# Designing a nanobody against a DUF3303 protein

The target is a DUF3303 domain-containing protein from Chloroflexota.

Target sequence: MPKYFMTWEVDPTRVPIDLKERSALWSGMMEMIKQQMKDGTTTEWGSFVGEAKGYSIGEQSEKELVKTLQQYYPYVTFEVHRVMTVDEMVEVIKSLGE

Starting nanobody, numbered sequentially: QVQLVESGGGLVQSGDSLRLSCTASGRDFSPSTMGWYRQAPGKRRELVADINFLGRTNYADSVKGRFTISRDNTKDTVYLQMNSLKPEDTAVYYCNAKFYLEGLEYWGKGTQVTVSS

The predicted pose of the binder on its target:
């Protein structure tokens, strides 16, 4: 299963001005993140202290990752990096010597 | 005093449509994942459809293209539009709401849907 490191950032121009609406939006997003962590598609999630941005690490197919991220449109933008593990890199390096 | 109340069940003929409603009360359900499960006699309860806070839906394969889930968070209400009903859809349909942060799950008492051939 492909592994990703990504950062997320809240788009402040899309955030409701009304505090109750904004709180409901955040609570709902936290529920969604918790579900993703429970089902294993997100393995780590963090918010940078004092910022409207953070990171997550997870495993999904590219198609499913796009669907997962689209749920947060237009409130949150993502920078996505598909990553290779140490073991995967070792396999690549061994193949260079063949 | 949290309560989920289903309505809209009944007896219909094959090919008919029904719309189920579930109204939740006793707390704010807007952040929850709400959905419908069904249980036919002698069968395990199975997911029919669910919908999260921002509107992402999941459907059982057996109902894709025929059923549509939607929600109205201003009323804490979830709907299931059931089109092209089949006798195999006969079951008690249960409303469900999950709060993953708290590990809490709420169930309605269910509404009977019976589809005659």
């Amino acid at each position: 299963m492909p592994k990703y490191f990504m950062t997320w950032e809240v788009d402040p121009t899309r955030v409701p001005i009304d505090l109750k609406e904004r709180s409901a939006l955040w609570s709902g997003m936290m529920e969604m993140i918790k579900q993703q962590m429970k089902d294993g598609t997100t393995t780590e999630w963090g918010s940078f202290v004092g910022e409207a941005k953070g990171y997550s690490i997870g495993e999904q197919s590219e198609k499913e990752l796009v669907k997962t991220l689209q749920q947060y449109y237009p409130y949150v933008t993502f920078e996505v990096h598909r990553v290779m593990t140490v073991d995967e890199m070792v396999e690549v390096i061994k193949s260079l010597g063949e | 005093q949290v309560q989920l109340v289903e309505s809209g069940g009944g007896l219909v003929q094959s090919g008919d449509s029904l719309r189920l409603s579930c109204t939740a009360s006793g707390r704010d359900f807007s952040p929850s994942t709400m959905g419908w499960y069904r249980q036919a006699p002698g069968k395990r309860r199975e997911l029919v459809a669910d919908i999260n806070f921002l509107g992402r839906t999941n459907y059982a394969d057996s109902v894709k293209g025929r059923f549509t889930i939607s929600r109205d968070n201003t009323k804490d209400t979830v709907y299931l539009q059931m089109n092209s009903l089949k006798p195999e859809d006969t079951a008690v349909y249960y409303c469900n709401a999950k709060f993953y942060l708290e590990g809490l799950e709420y169930w309605g008492k269910g509404t009977q849907v019976t589809v005659s051939s």

Every structure and outcome here is computed, so each effect reflects a predicted interface and not a measurement.

## Across the three binding loops

In round 1, the nanobody carrying S30A/L54V underperforms the starting design in predicted binding. The replacements remove a hydroxyl from CDR1 and shorten a hydrophobic side chain in CDR2. Neither design has a reliable placement on the target, so contacts cannot explain the difference. The starting sequence remains the working design, the one each round builds on and is compared with.

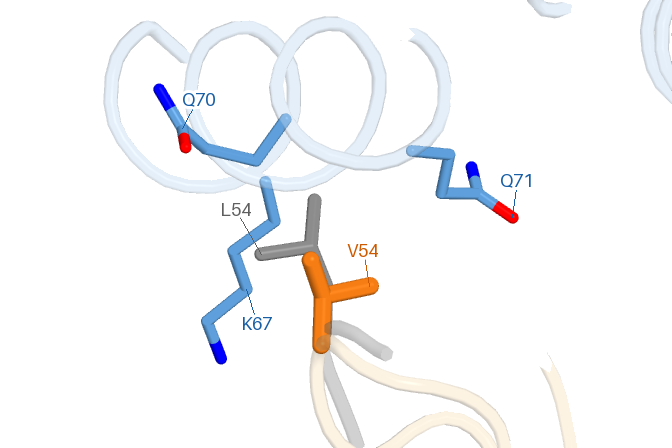
L54V near target K67, Q70 and Q71, with the old binder laid onto the new pose; old side chains are gray, new ones orange and target residues blue. These views use one predicted model apiece and draw its polar contacts as dashes; the description keeps to bonds found in a majority of the models.

In round 2, N52S/R56L yields a binder expected to grip the target less firmly than the working design. CDR2 trades an amide for a smaller hydroxyl and a positive charge for a hydrophobic group, and its position on the target stays uncertain.

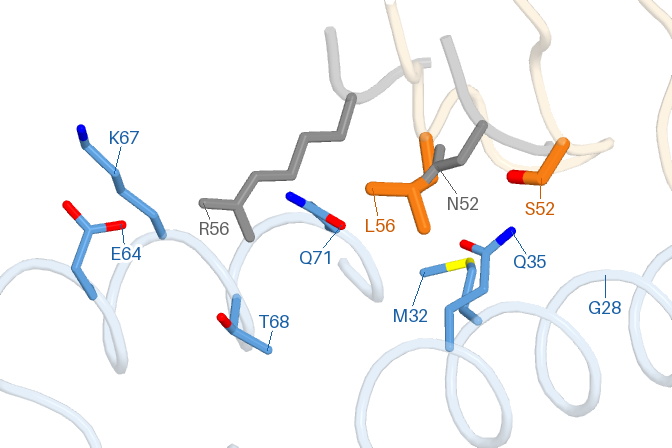
N52S/R56L with target residues including G28, M32, Q35 and Q71.

When round 3 introduces S30T/Y100H, the modelled complex is weaker. Threonine adds a methyl group in CDR1 and histidine puts a smaller, more polar ring in CDR3, but neither has a dependable partner on the target.

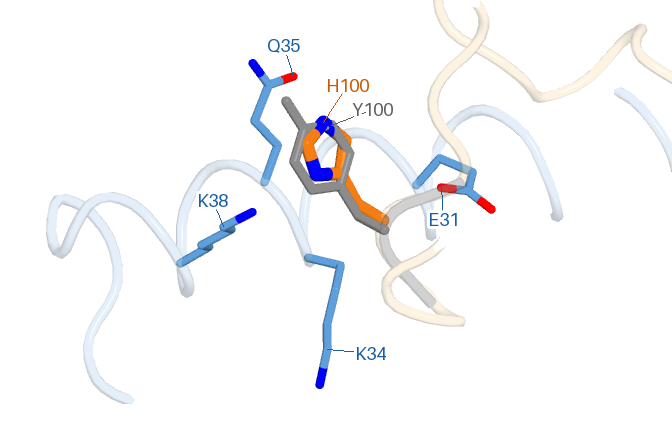
Y100H with target E31, K34, Q35 and K38.

Round 4's F53N/L101R reduces predicted engagement. Two hydrophobic residues, in CDR2 and CDR3, become polar and charged respectively. Without a settled pose, neither can be singled out as the cause.

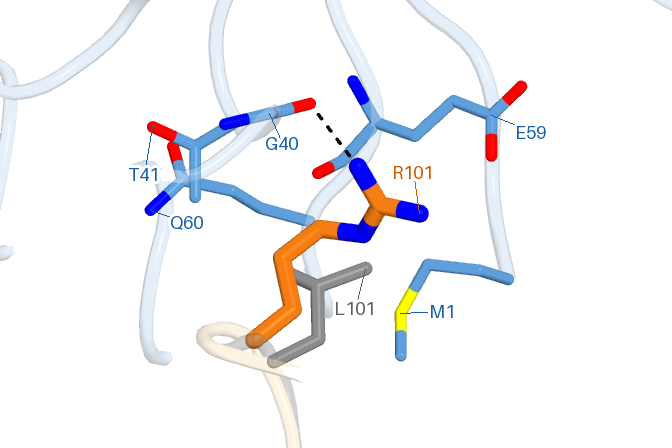
L101R near target M1, T41, E59 and Q60, with the old binder laid onto the new pose.

The computed outcome for N52Y/L54M in round 5 is a loss. An aromatic ring and a flexible methionine offer CDR2 more surface for packing, yet the nanobody still finds no clear site.

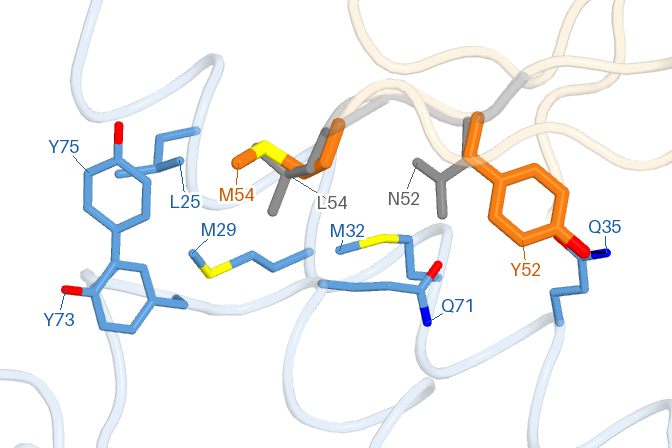
N52Y/L54M with target residues including L25, M29, M32 and Y75.

## CDR3 position 100 and the CDR2 loop

In round 6, the binder with Y100G/L101R falls short of the working design in predicted binding. CDR3 loses a ring and gains flexibility and a positive charge, while the docking remains unresolved. Both pairs containing L101R fare worse, though neither tests it alone.

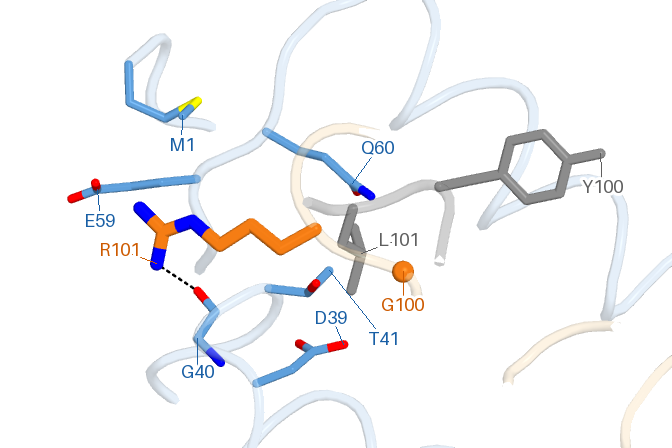
Y100G/L101R near target D39, T41, E59 and Q60, with the old binder laid onto the new pose.

Round 7 makes Y100H by itself, and the expected grip is looser. Histidine is therefore unfavorable here even without S30T, although the uncertain poses do not reveal why.

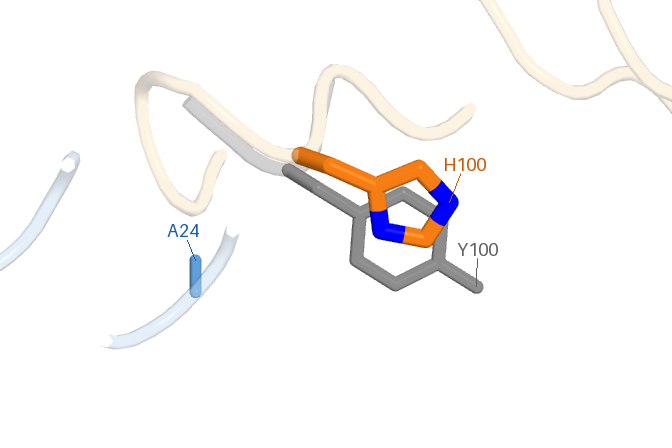
Y100H near target A24, with the old binder laid onto the new pose.

With L54P/Y100F in round 8, the predicted complex is weaker. Proline restricts the CDR2 backbone, and phenylalanine keeps the CDR3 ring without its hydroxyl. There are again no trustworthy contacts to compare.

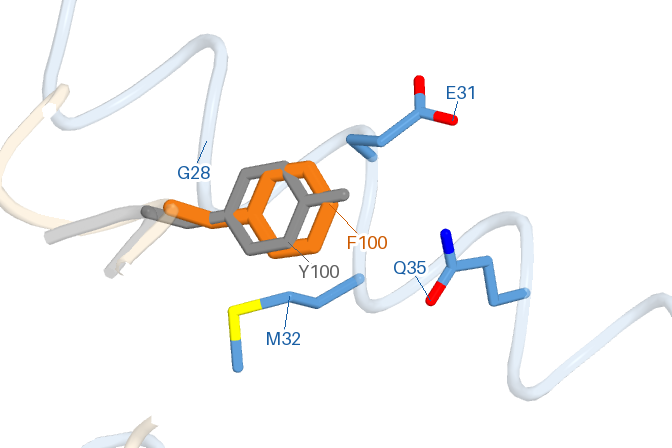
Y100F near target G28, E31, M32 and Q35, with the old binder laid onto the new pose.

F53W/L54Y, in round 9, lowers modelled engagement. Two large aromatic side chains now sit side by side in CDR2, but the extra bulk brings no well-defined interface.

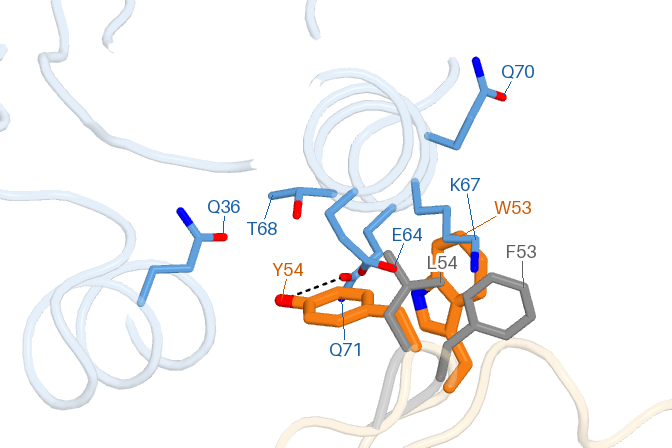
F53W/L54Y near target E64, K67, T68 and Q71, with the old binder laid onto the new pose.

## CDR1 and CDR3 position 99

For P31H/F99R in round 10, the predicted result is a loss. CDR1 gives up a rigid proline, and CDR3 exchanges an aromatic ring for a long, positively charged side chain. The binding position is still ambiguous.

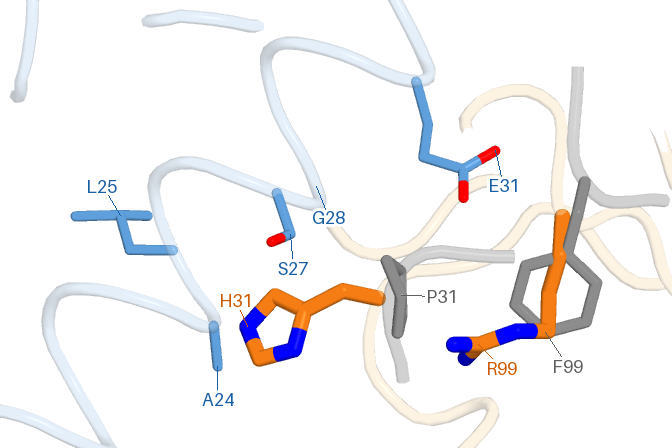
P31H/F99R with target A24, L25, S27, G28 and E31.

The binder carrying S30W in round 11 trails the working design, still the starting sequence, in computed binding. Putting the largest side chain in place of one of the smallest does not anchor CDR1 to any definite patch.

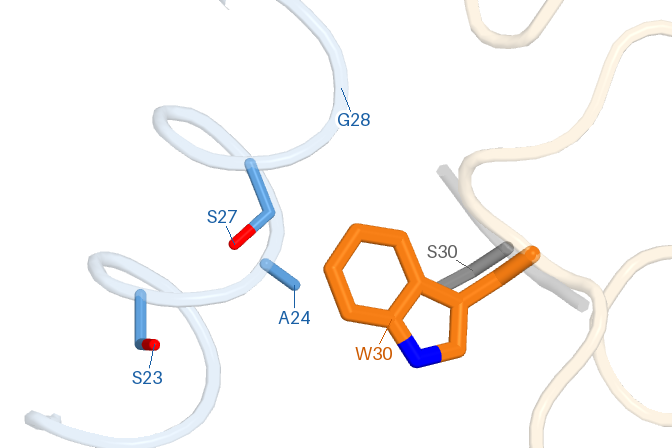
S30W with target S23, A24, S27 and G28.

In round 12, F99N yields a binder predicted to grip far more firmly. With phenylalanine there was no reliable pose. Now there is one, and the binder's N99 hydrogen bonds to the target's S23 and S27.

Those serines lie four residues apart, on the same face of a helix. An asparagine amide can both donate and accept hydrogen bonds, which a phenyl ring cannot, so it probably helps fix CDR3 against them. Compact size may matter too, since the longer arginine in round 10 brought no such gain, although it came with a second replacement. F99N joins the working design.

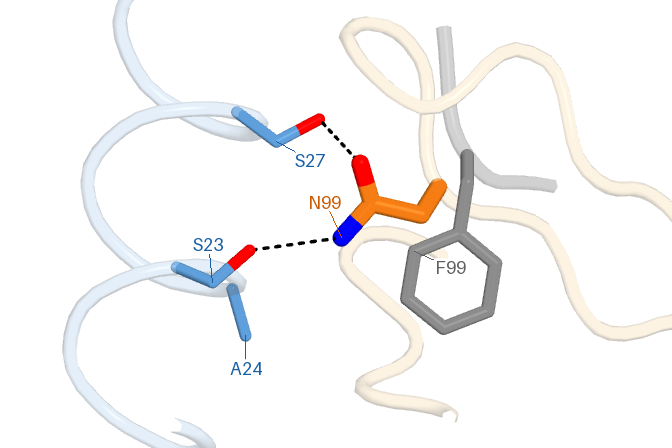
F99N near target S23, A24 and S27, with the old binder laid onto the new pose.

When S30D is introduced in round 13, the modelled complex is much weaker. The binder's S30 packs against the target's K20, and with aspartate the pose becomes unreliable. A negative charge beside a lysine might seem attractive, but this spot may be too close-fitting for a carboxylate, which is costly to strip of water. S30 stays.

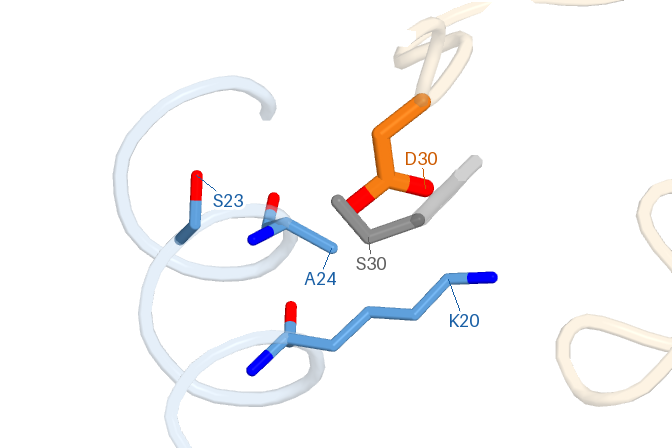
S30D with target K20, S23 and A24.

## CDR2 and the target helix

Round 14's F53Y/K98D improves predicted engagement. The binder's Y53 rests against the target's E21, A24 and L25, just as phenylalanine did. In CDR3, K98 only grazed the target's E31, and D98 now puts a negative charge near that glutamate, which would ordinarily be unfavorable.

The binder's S32 also shifts, giving up its hydrogen bond and packing with target S27 for hydrogen bonds to the backbone of A24 and G28. The gain may come from this reseating of CDR1, but it cannot be assigned to either replacement. Both are carried forward.

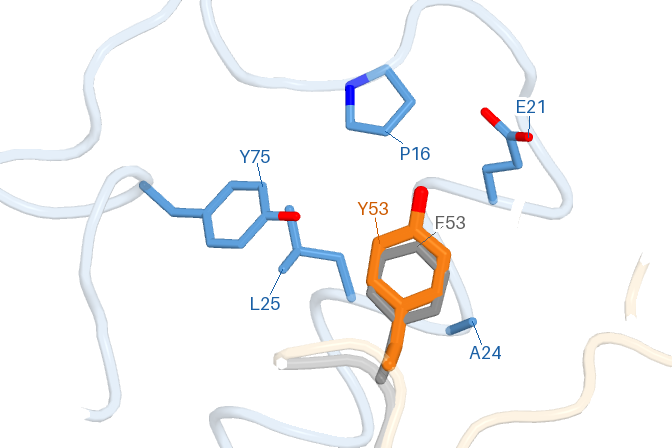
F53Y with target P16, E21, A24, L25 and Y75.

The computed outcome for N52R in round 15 is a large loss. The binder's N52 makes only light contact with the target's G28 and M32, and with arginine no dependable pose remains. Glycine lets a partner come very close to a helix, so there may be little room for a long, charged side chain.

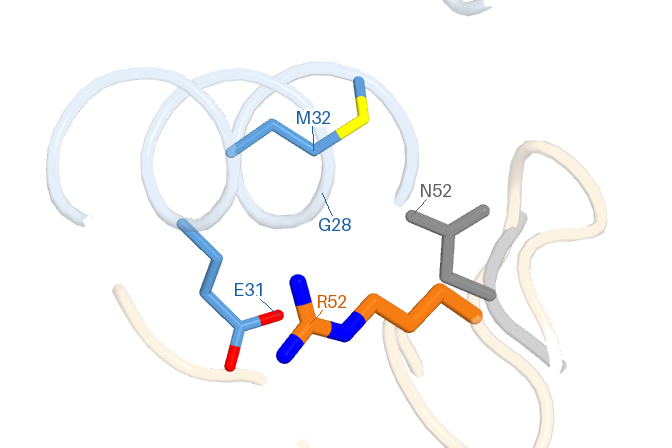
N52R with target G28, E31 and M32.

In round 16, the binder with N52S/Y53F falls far below the working design in predicted binding. N52 had skimmed target G28 and M32 while Y53 lay against E21, A24 and L25, and the variant has no convincing placement.

Phenylalanine at 53 supported a pose in round 12, which casts suspicion on N52S. However, that design also had K98, so the comparison does not isolate the cause. N52 and Y53 are kept.

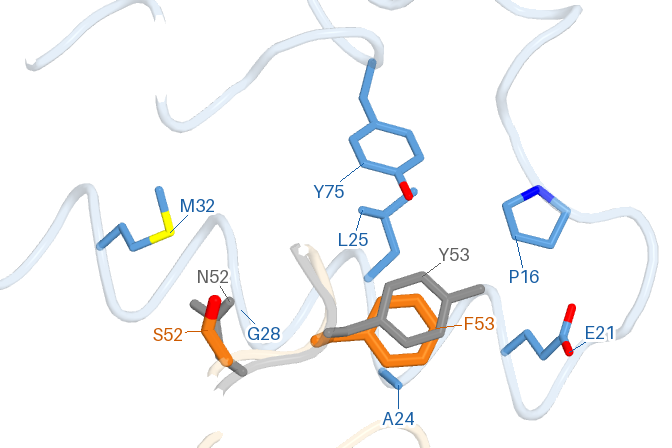
N52S/Y53F near target E21, A24, L25, G28 and M32, with the variant laid onto the earlier design's pose.

## CDR1 and CDR3 along the helix

S32D/N99G, in round 17, gives a binder expected to hold the target much less firmly. In the working design, S32 packs on target A24 and bonds to the backbone of A24 and G28, while N99 bonds to S23 and S27. The variant loses its defined pose.

Glycine has no side chain to reach the serines, and aspartate forces a charge close to the helix backbone while losing serine's ability to donate a hydrogen bond. Either could account for the drop.

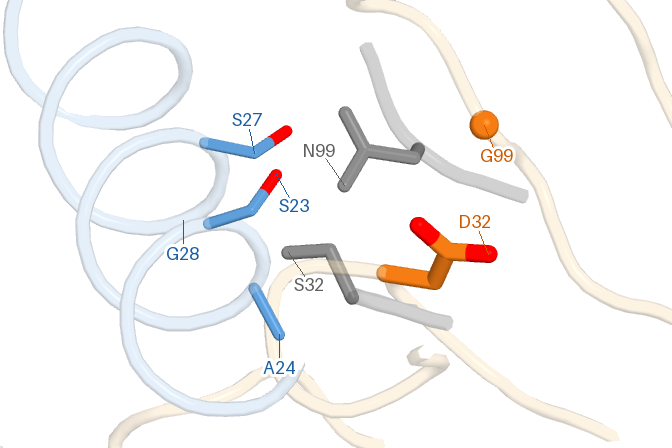
S32D/N99G near target S23, A24, S27 and G28, with the variant laid onto the earlier design's pose.

With Y100S/L101I in round 18, the predicted complex is tighter. The binder's Y100 packed on target E31 and K34 and made a backbone hydrogen bond to S27. S100 instead concentrates on E31, packing against it and hydrogen bonding through both backbone and side chain. L101 lay against target W26, S27 and M30, with its own backbone bond to S27, whereas I101 covers S27, M30 and E31 without that bond.

CDR1 adjusts as well. S32 leaves target A24 to pack on S27 and hydrogen bond to E31, S30 picks up the packing on A24, and F29 loses a backbone bond to K20. The new hydrogen bonds around the E31 carboxylate plausibly outweigh what is lost, though the two replacements are not tested separately. Both are kept.

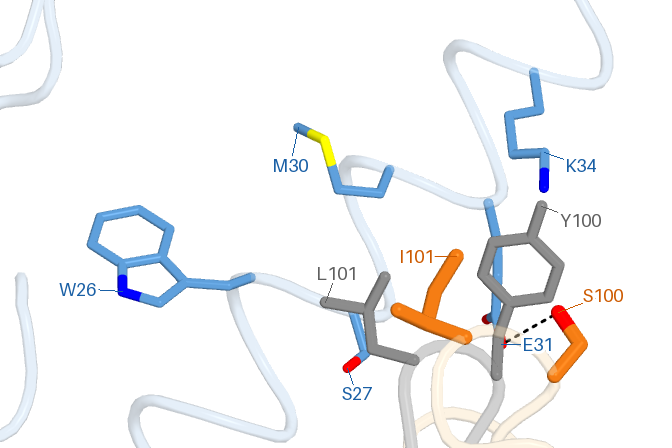
Y100S/L101I with target W26, S27, M30, E31 and K34.

## The whole interface

The best design overall carries F53Y/K98D/N99 in place of F99, together with Y100S/L101I. It is predicted to bind far better than the starting nanobody, with moderate confidence in the modelled interface.

Final sequence: QVQLVESGGGLVQSGDSLRLSCTASGRDFSPSTMGWYRQAPGKRRELVADINYLGRTNYADSVKGRFTISRDNTKDTVYLQMNSLKPEDTAVYYCNADNSIEGLEYWGKGTQVTVSS

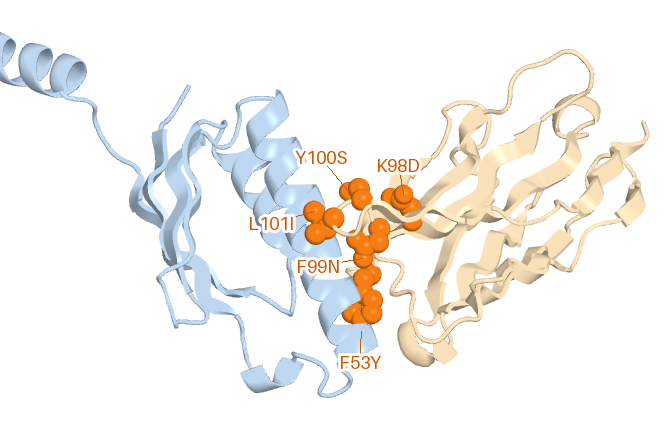
The final complex, with the target pale blue, the binder pale orange and side chains that differ from the start as orange spheres.

The predictions favor a binder that follows the target helix from K20 to M32, meeting its polar groups with compact hydrogen-bonding side chains. The best-supported choice is asparagine at binder position 99, which bonds to target S27, while E102 takes over S23 in the final model. Serines at binder positions 32 and 100 bond to target E31. Target K20 is held by hydrogen bonds from the binder's G26 and S30 and a salt bridge with framework D76.

Larger, less polar side chains supply the packing. The binder's Y53 covers target A24 and L25 and, in the final model, hydrogen bonds to E21. L54 sits against a largely hydrophobic patch of target L25, G28, M29, M32, Y72 and Y75, with R56 beside it on Q71, while I101 reaches M30.

The predictions disfavor aspartate at binder position 30, arginine at 52 and the original phenylalanine at 99, and they caution against changing S32 and N99 together. D98 is accepted as part of a pair, but its like charge near target E31 is not a feature to copy on this evidence. Overall, the models prefer small polar residues where the loops press against the helix, with hydrophobic bulk kept for the target's leucine, methionines and tyrosines.